# Reading a minibinder's interface, swap by swap

The starting design is a 72-residue minibinder that opens with a beta strand and has a helix near its C-terminus. It has no well-defined position on its target, a DUF296 domain-containing protein from Bacteroidota.

Target sequence: MLSTVGEVKNYVIIFAKGDEAVSGMTEFAQKYNVKSGHYQAIGDALHIELGWFDYKRKEFLVIDVDSSEVTSFTGDLVWYKNKPVAHTHMTTSLRDGSVKGGHLLQLIVGPTLEVFVTVEPTPLYKKLDEEFNAGLIDPDLKK

Starting binder: MKIIGEDGIITEIDLQNGNTLRVRTSKFDDDDDDDEDAVTEDVFLEDYPGDSYAELIQIAFDRVDEARAARQ

In silico complex, binder last:
Amino acid sequence: MLSTVGEVKNYVIIFAKGDEAVSGMTEFAQKYNVKSGHYQAIGDALHIELGWFDYKRKEFLVIDVDSSEVTSFTGDLVWYKNKPVAHTHMTTSLRDGSVKGGHLLQLIVGPTLEVFVTVEPTPLYKKLDEEFNAGLIDPDLKK
Amino acid sequence: MKIIGEDGIITEIDLQNGNTLRVRTSKFDDDDDDDEDAVTEDVFLEDYPGDSYAELIQIAFDRVDEARAARQ
Repeated sequence: MLSTVGEVKNYVIIFAKGDEAVSGMTEFAQKYNVKSGHYQAIGDALHIELGWFDYKRKEFLVIDVDSSEVTSFTGDLVWYKNKPVAHTHMTTSLRDGSVKGGHLLQLIVGPTLEVFVTVEPTPLYKKLDEEFNAGLIDPDLKK
Repeated sequence: MKIIGEDGIITEIDLQNGNTLRVRTSKFDDDDDDDEDAVTEDVFLEDYPGDSYAELIQIAFDRVDEARAARQ
């Protein structure tokens, strides 16, 4: 019988108007040495850049969304090339109730984005997957 | 942005007037009257030409950590 060693830690991050969420999550992970975390959020955005990964071109197609309601925001924090990476997928709703979603590239907050973070004791790391030209979590990596 | 941890420590990071990055730590009791426990550090952007906003945030974190250590 095996058990996990270490403790789970919880944080709440409240972003204010004008803050950028991707860099904010990254700097949080750097400061608190978060090597394995996950989070969810709701809130509001003044501007969002979303990506859809085009496997044939191996690049993101970018979708810009102006003022909207962040209805889902889920991601993880792991390390890749000695730096934390915040990997978020989200949905956001527009004035008419339509929804756009994708891989989060940038989110300018306004008036608030409320993120609840769980930090796991076991570190996770990414490795470049050459087929997709993307950093993917590899649970067997130690660094 | 404002980071709230389980230990009741709140860390706030704000850009003041476009030229000063202010980082403040305090305890999660929402009382402004508890100034003795708060640590505030200002990082003036002009002192760090060429650093990105992310690098300035890290400098501000380091400043607050140093100031808190000096109070012990």

All structures and binding outcomes here are computed, and none has been measured. Each variant makes one or more swaps in the incumbent, the best design so far, and is compared with it.

## K2P/A54S

The binder's Lys2 is in the first strand and Ala54 in the helix, neither with a known target contact. What do proline and serine do there?

Result: Predicted binding is reduced, and the binder still has no settled pose. Proline lacks the backbone NH that strands use to pair, a possible cost, but the two swaps cannot be separated.

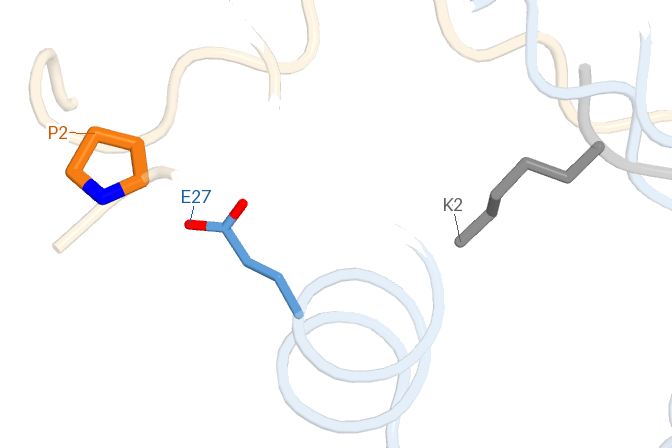
K2P near target Glu27, with the old binder laid onto the new pose, the old side chain gray, the new one orange and target residues blue. The close-ups each come from a single predicted structure, whose polar contacts are dashed; only those that persist from model to model count as bonds in the text.

## E6A/D65L

The binder's Glu6, in a loop, and Asp65, in the helix, have no defined partners either. What happens when both acids become nonpolar?

Result: Predicted affinity falls. The placement remains uncertain, so there are no contacts to explain why.

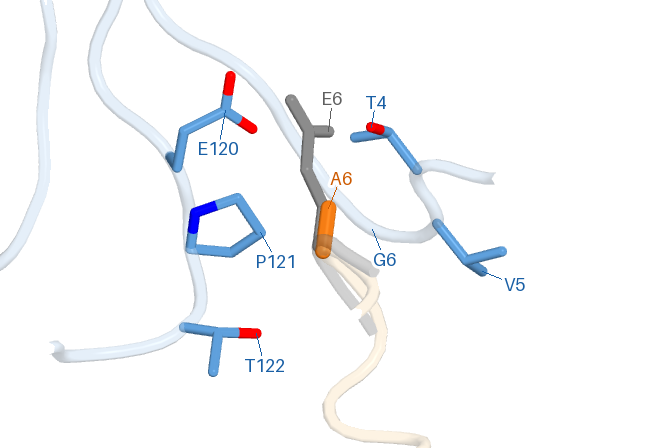
E6A with target Thr4, Val5, Gly6, Glu120, Pro121 and Thr122, the old binder laid onto the new pose.

## M1Q

Met1 begins the binder's first strand, with no established contact. How does glutamine, similar in length but polar, compare?

Result: The predicted effect is negative, and no reliable pose emerges. The chain's tip may prefer a hydrophobic side chain.

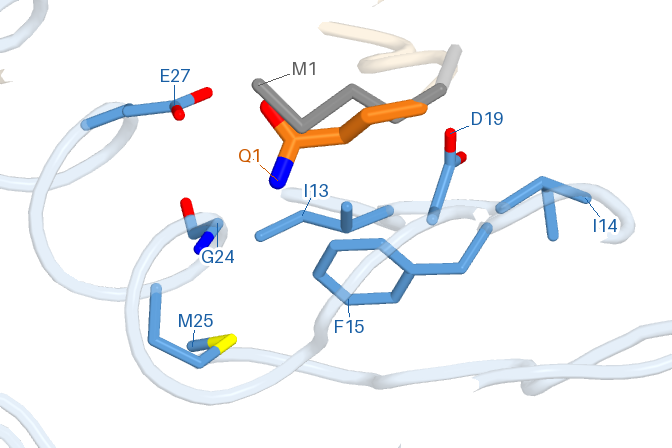
M1Q among target Ile13, Ile14, Phe15, Asp19, Gly24, Met25 and Glu27.

## G5A

Gly5, in the binder's first strand, has no side chain and no known partner. What does adding a methyl group do?

Result: Predicted binding is improved, and G5A joins the incumbent. The binder now takes a definite position, with Ala5 against the target's Tyr11. Its first strand pairs with the target strand running from Asn10 to Ile14, while its helix meets a target helix at Glu27, Gln30 and Lys31. Alanine probably helps both by adding a small nonpolar contact and by making the strand less flexible.

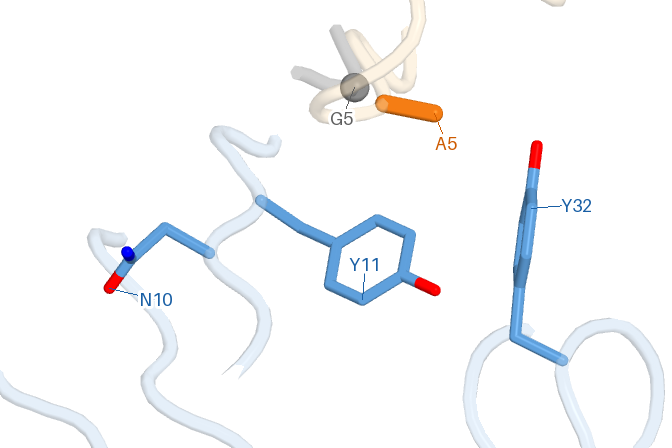
G5A beside target Asn10, Tyr11 and Tyr32.

## Q58W

On the binder's helix, Gln58 rests against the target's Gln30. How does tryptophan fare in its place?

Result: The swap is predicted to destabilize the complex, and the pose becomes uncertain. A bulky indole may be a poor match for this polar face of the target helix.

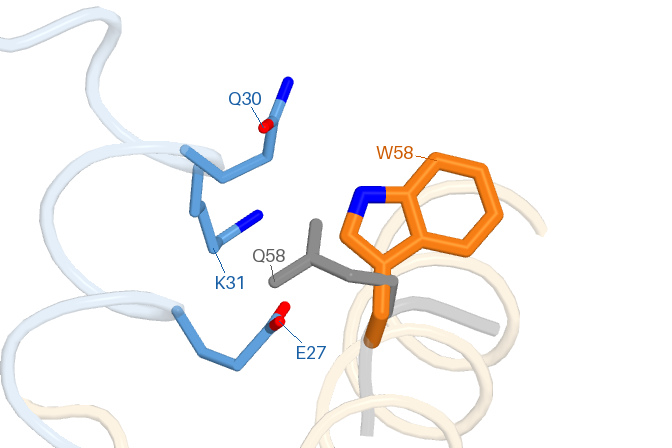
Q58W with target Glu27, Gln30 and Lys31.

## E6V

The binder's Glu6 hydrogen-bonds to the backbone of target Asn10 through both its own backbone and its side chain. What does valine do here?

Result: Predicted affinity falls sharply, and the binder loses its defined position. Valine cannot make the side-chain bond, and its branching next to the backbone may suit this strand-to-loop junction badly.

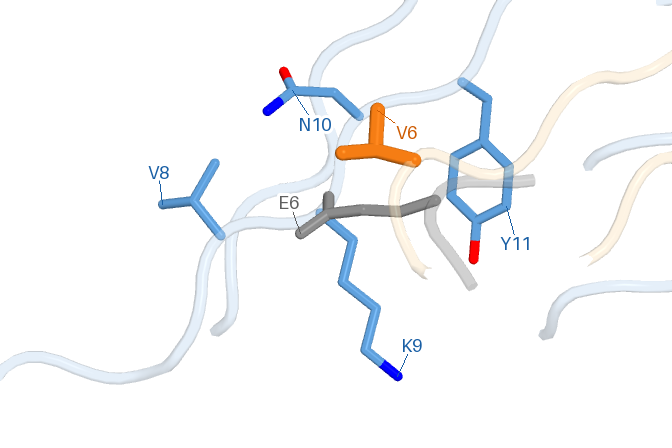
E6V near target Val8, Lys9, Asn10 and Tyr11.

## M1S/A5V/Q58K

The binder's Met1 lies against target Ile13, Phe15 and Gly24, with a backbone hydrogen bond to Asp19. Ala5 touches target Tyr11, and Gln58 touches target Gln30. What follows from changing all three?

Result: Predicted binding is greatly reduced, with no dependable pose. Serine gives up methionine's hydrophobic reach, valine may crowd Tyr11, and lysine brings positive charge near the target's Lys31. Any of these could be responsible.

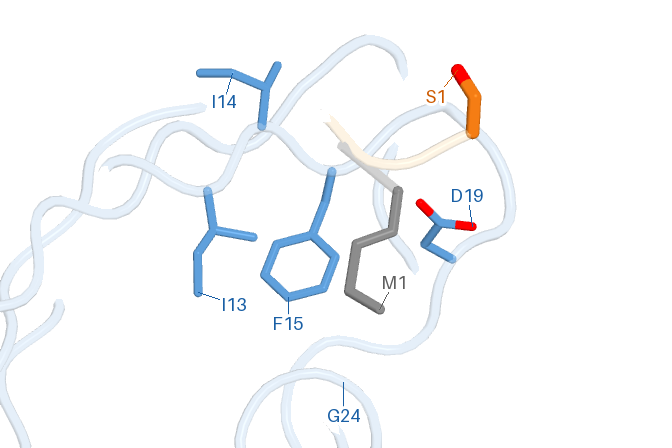
M1S with target Ile13, Ile14, Phe15, Asp19 and Gly24.

## K2Y/I4M/D65A

The binder's Lys2 and Ile4 pair backbone to backbone with target Ile14 and Val12, and Ile4 also leans on Val12's side chain. Binder Asp65 forms a salt bridge with target Lys31. How do tyrosine, methionine and alanine compare?

Result: The predicted effect is strongly negative, and the docking is no longer clear. Alanine cannot form the salt bridge, and methionine favors strands less than isoleucine does, though no single swap can be blamed.

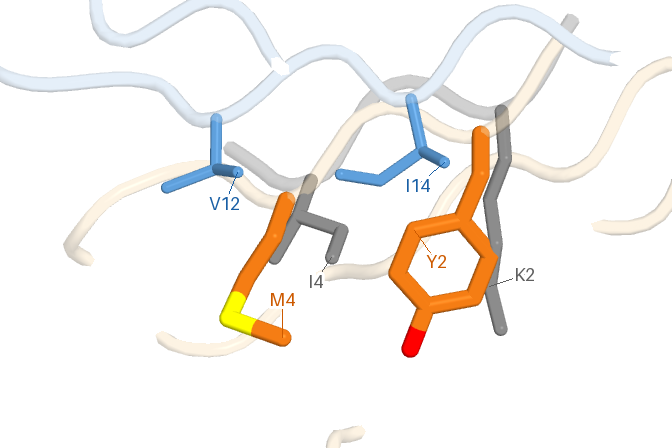
K2Y and I4M opposite target Val12 and Ile14.

## E6D/I57V

Binder Glu6 bonds to target Asn10, and Ile57, on the binder's helix, touches target Glu27. What if each is shortened by one carbon?

Result: Predicted affinity rises sharply, and both swaps enter the incumbent. Asp6 keeps the backbone bond to Asn10, drops the side-chain bond and now lies against target Lys9. Val57 still touches Glu27, while binder Met1 loses contact with target Ile13. An acid beside Lys9 may be favorable, or the smaller valine may let the helix settle, but neither swap is tested alone.

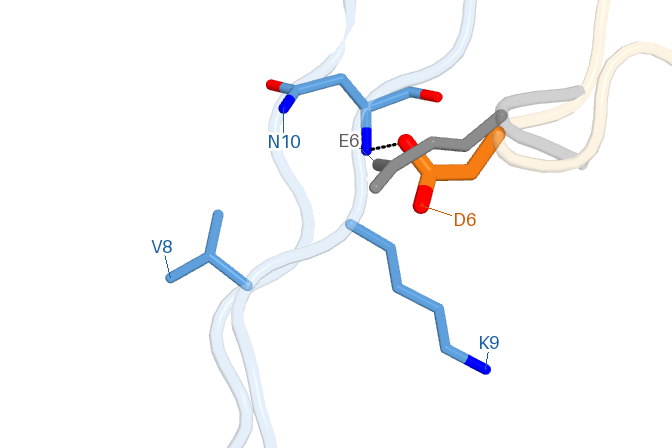
E6D beside target Val8, Lys9 and Asn10.

## A54S

The binder's Ala54 makes no consistent contact with the target. What does a hydroxyl group change?

Result: Predicted binding is essentially unchanged, so the incumbent keeps alanine. Ser54 does touch target Glu27 and hydrogen-bond to it. That bond may only replace ones both side chains would otherwise make with water.

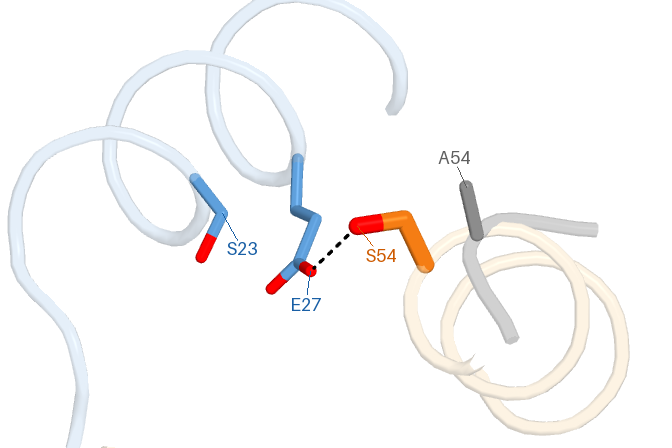
A54S with target Ser23 and Glu27.

## D6W/F61K

Binder Asp6 touches target Lys9 and pairs with Asn10, while Phe61, on the binder's helix, lies against target Lys31. What do tryptophan and lysine do in these places?

Result: The pair is predicted to destabilize the complex severely, leaving no clear pose. Tryptophan could be too large, or Lys61 could repel Lys31. This variant cannot distinguish the two.

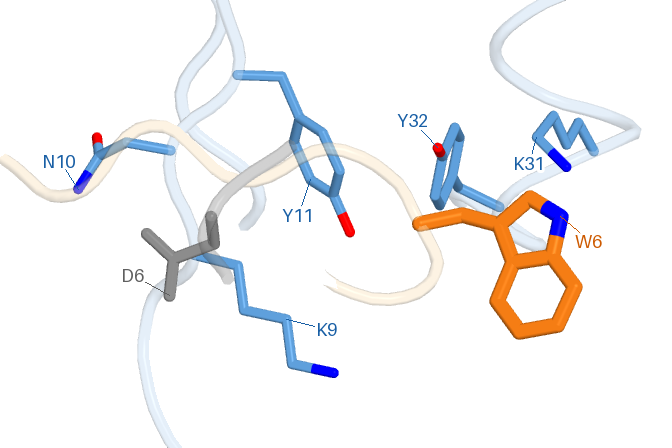
D6W with target Lys9, Asn10, Tyr11, Lys31 and Tyr32, the variant laid onto the earlier design's pose.

## I4L/A5V/V57N

Binder Ile4 pairs with and rests on target Val12, Ala5 now touches target Tyr11 and Tyr32, and Val57 meets target Glu27. How do leucine, valine and asparagine fare?

Result: Predicted binding is much reduced, and the placement turns uncertain. This is the second steep drop involving Val5, suggesting little room by the tyrosines. But leucine also favors strands less than isoleucine, and asparagine is a poor helix former, so the cause stays open.

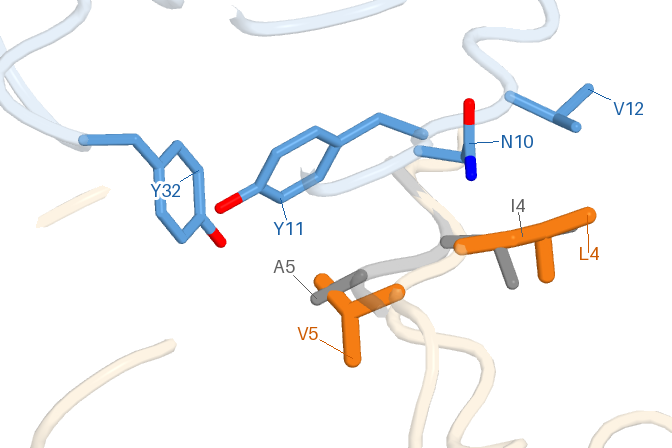
I4L and A5V with target Asn10, Tyr11, Val12 and Tyr32.

## F61K

The binder's Phe61 sets its ring against target Lys31. What does lysine do here on its own?

Result: Predicted affinity falls steeply, and no reliable pose remains. A ring can cover the hydrocarbon stem of Lys31, whereas another lysine likely packs less well and repels it. This swap is enough to account for the D6W/F61K result, which therefore says little about Trp6.

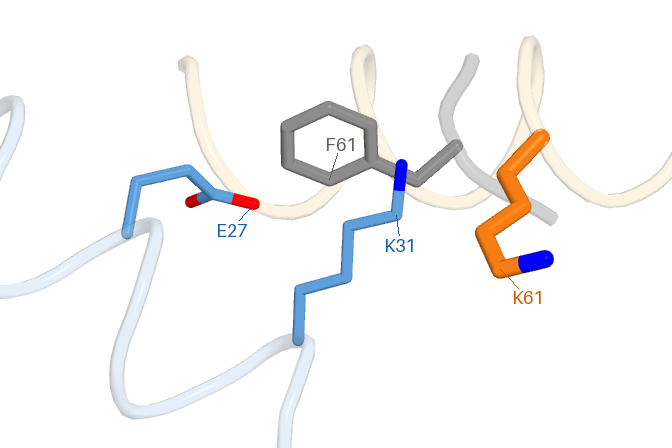
F61K near target Glu27 and Lys31.

## Q16K

Gln16, in the binder's second strand, has no regular target partner. Does a positive charge here make a difference?

Result: The predicted effect is about neutral, and the incumbent stays. Lys16 finds no partner either, probably because it is too far from the interface.

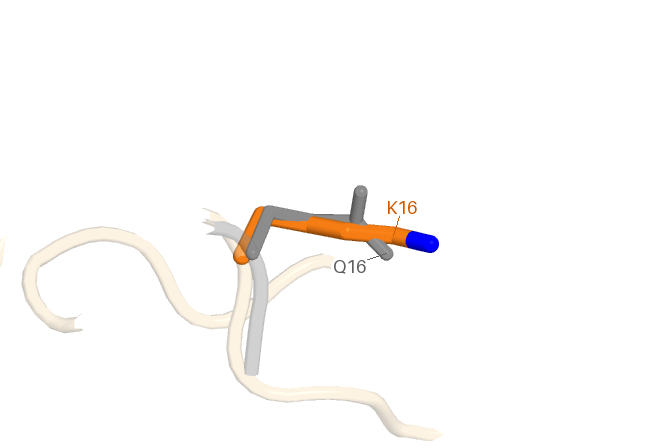
Q16K, with no target residue close enough to be drawn.

## I3Y

The binder's Ile3 nestles against target Ile13, Phe28 and Tyr32, where the target's strand meets its helix. How does tyrosine compare?

Result: The swap is predicted to destabilize the complex greatly, and the pose is lost. This hydrophobic groove likely fits a compact aliphatic side chain better than a long ring with a polar tip.

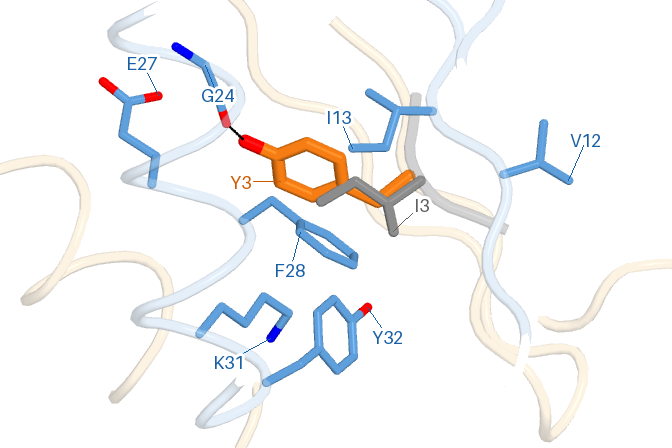
I3Y among target Val12, Ile13, Gly24, Glu27, Phe28, Lys31 and Tyr32.

## V57T/F61Y/D65S

Along the binder's helix, Val57 touches target Glu27, Phe61 covers target Lys31, and Asp65 makes a salt bridge to that lysine. What happens when each becomes a hydroxyl-bearing residue?

Result: The predicted effect is strongly negative, with the binder's position unresolved. Serine removes the charge pairing, and the other swaps make packing surfaces more polar. Their individual shares are unknown.

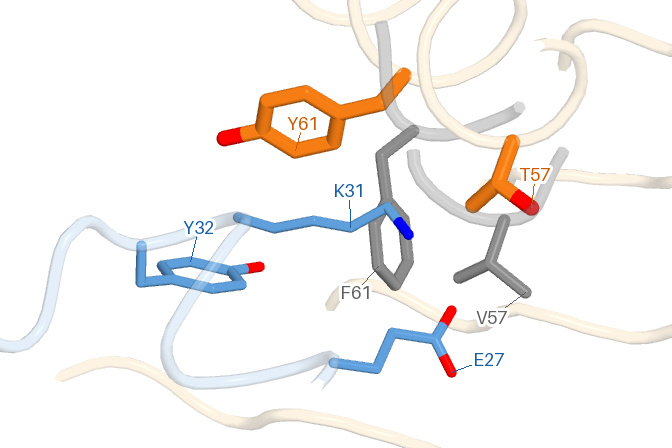
V57T and F61Y with target Glu27, Lys31 and Tyr32.

## D6Y/A54S/L56V

Binder Asp6 touches target Lys9 and pairs with Asn10, while Ala54 and Leu56 in the binder's helix have no lasting target contacts. What do tyrosine, serine and valine bring?

Result: Predicted binding is improved, and all three swaps are carried forward. Tyr6 keeps the Lys9 contact and the backbone bond to Asn10, and also reaches target Tyr11. Ser54 again hydrogen-bonds to target Glu27, and Val56 stays off the interface. Since A54S alone made little difference, the added aromatic packing is the likeliest explanation, although D6Y is not isolated.

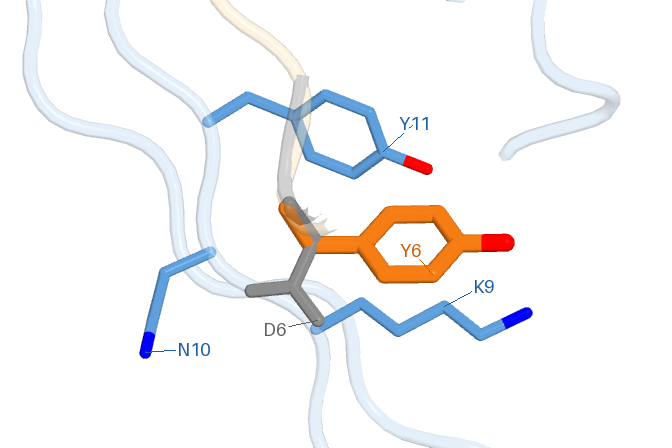
D6Y beside target Lys9, Asn10 and Tyr11.

## What the target wants

This last variant is the best overall. It differs from the start by G5A/E6Y/A54S/L56V/I57V, and its predicted binding is greatly improved, with a confidently modelled interface.

Final binder: MKIIAYDGIITEIDLQNGNTLRVRTSKFDDDDDDDEDAVTEDVFLEDYPGDSYSEVVQIAFDRVDEARAARQ

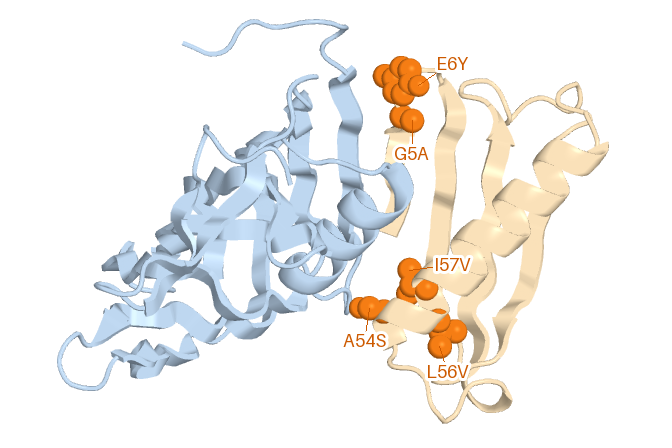
The whole final complex, with the target pale blue, the binder pale orange and side chains that differ from the start as orange spheres.

The predictions favor a binder that pairs with the target's strand and covers the helix beside it. Binder positions 2, 4 and 6 supply backbone hydrogen bonds to target Ile14, Val12 and Asn10. The favored side chains are hydrophobic Met1 against target Phe15 and Gly24, compact Ile3 against Ile13 and Phe28, branched Ile4 on Val12, and small Ala5 by Tyr11 and Tyr32. Position 6 accepts aspartate or tyrosine next to target Lys9, with tyrosine also reaching Tyr11.

On the target's helix, the predictions favor surrounding Lys31 with the binder's aromatic Phe61 and acidic Asp65, joined by Thr11 from its second strand. Binder Val57 rests on target Glu27, and polar Gln58 touches Gln30 and bonds to the backbone of Glu27. The hydrogen bond from binder Ser54 appears optional.

The clearest things to avoid, each a large predicted loss on its own, are tyrosine at binder position 3, valine at 6 and lysine at 61. Glutamine at 1, glycine at 5 and tryptophan at 58 are also disfavored. Valine at 5 and removal of the acid at 65 are suspect, but both are seen only alongside other swaps.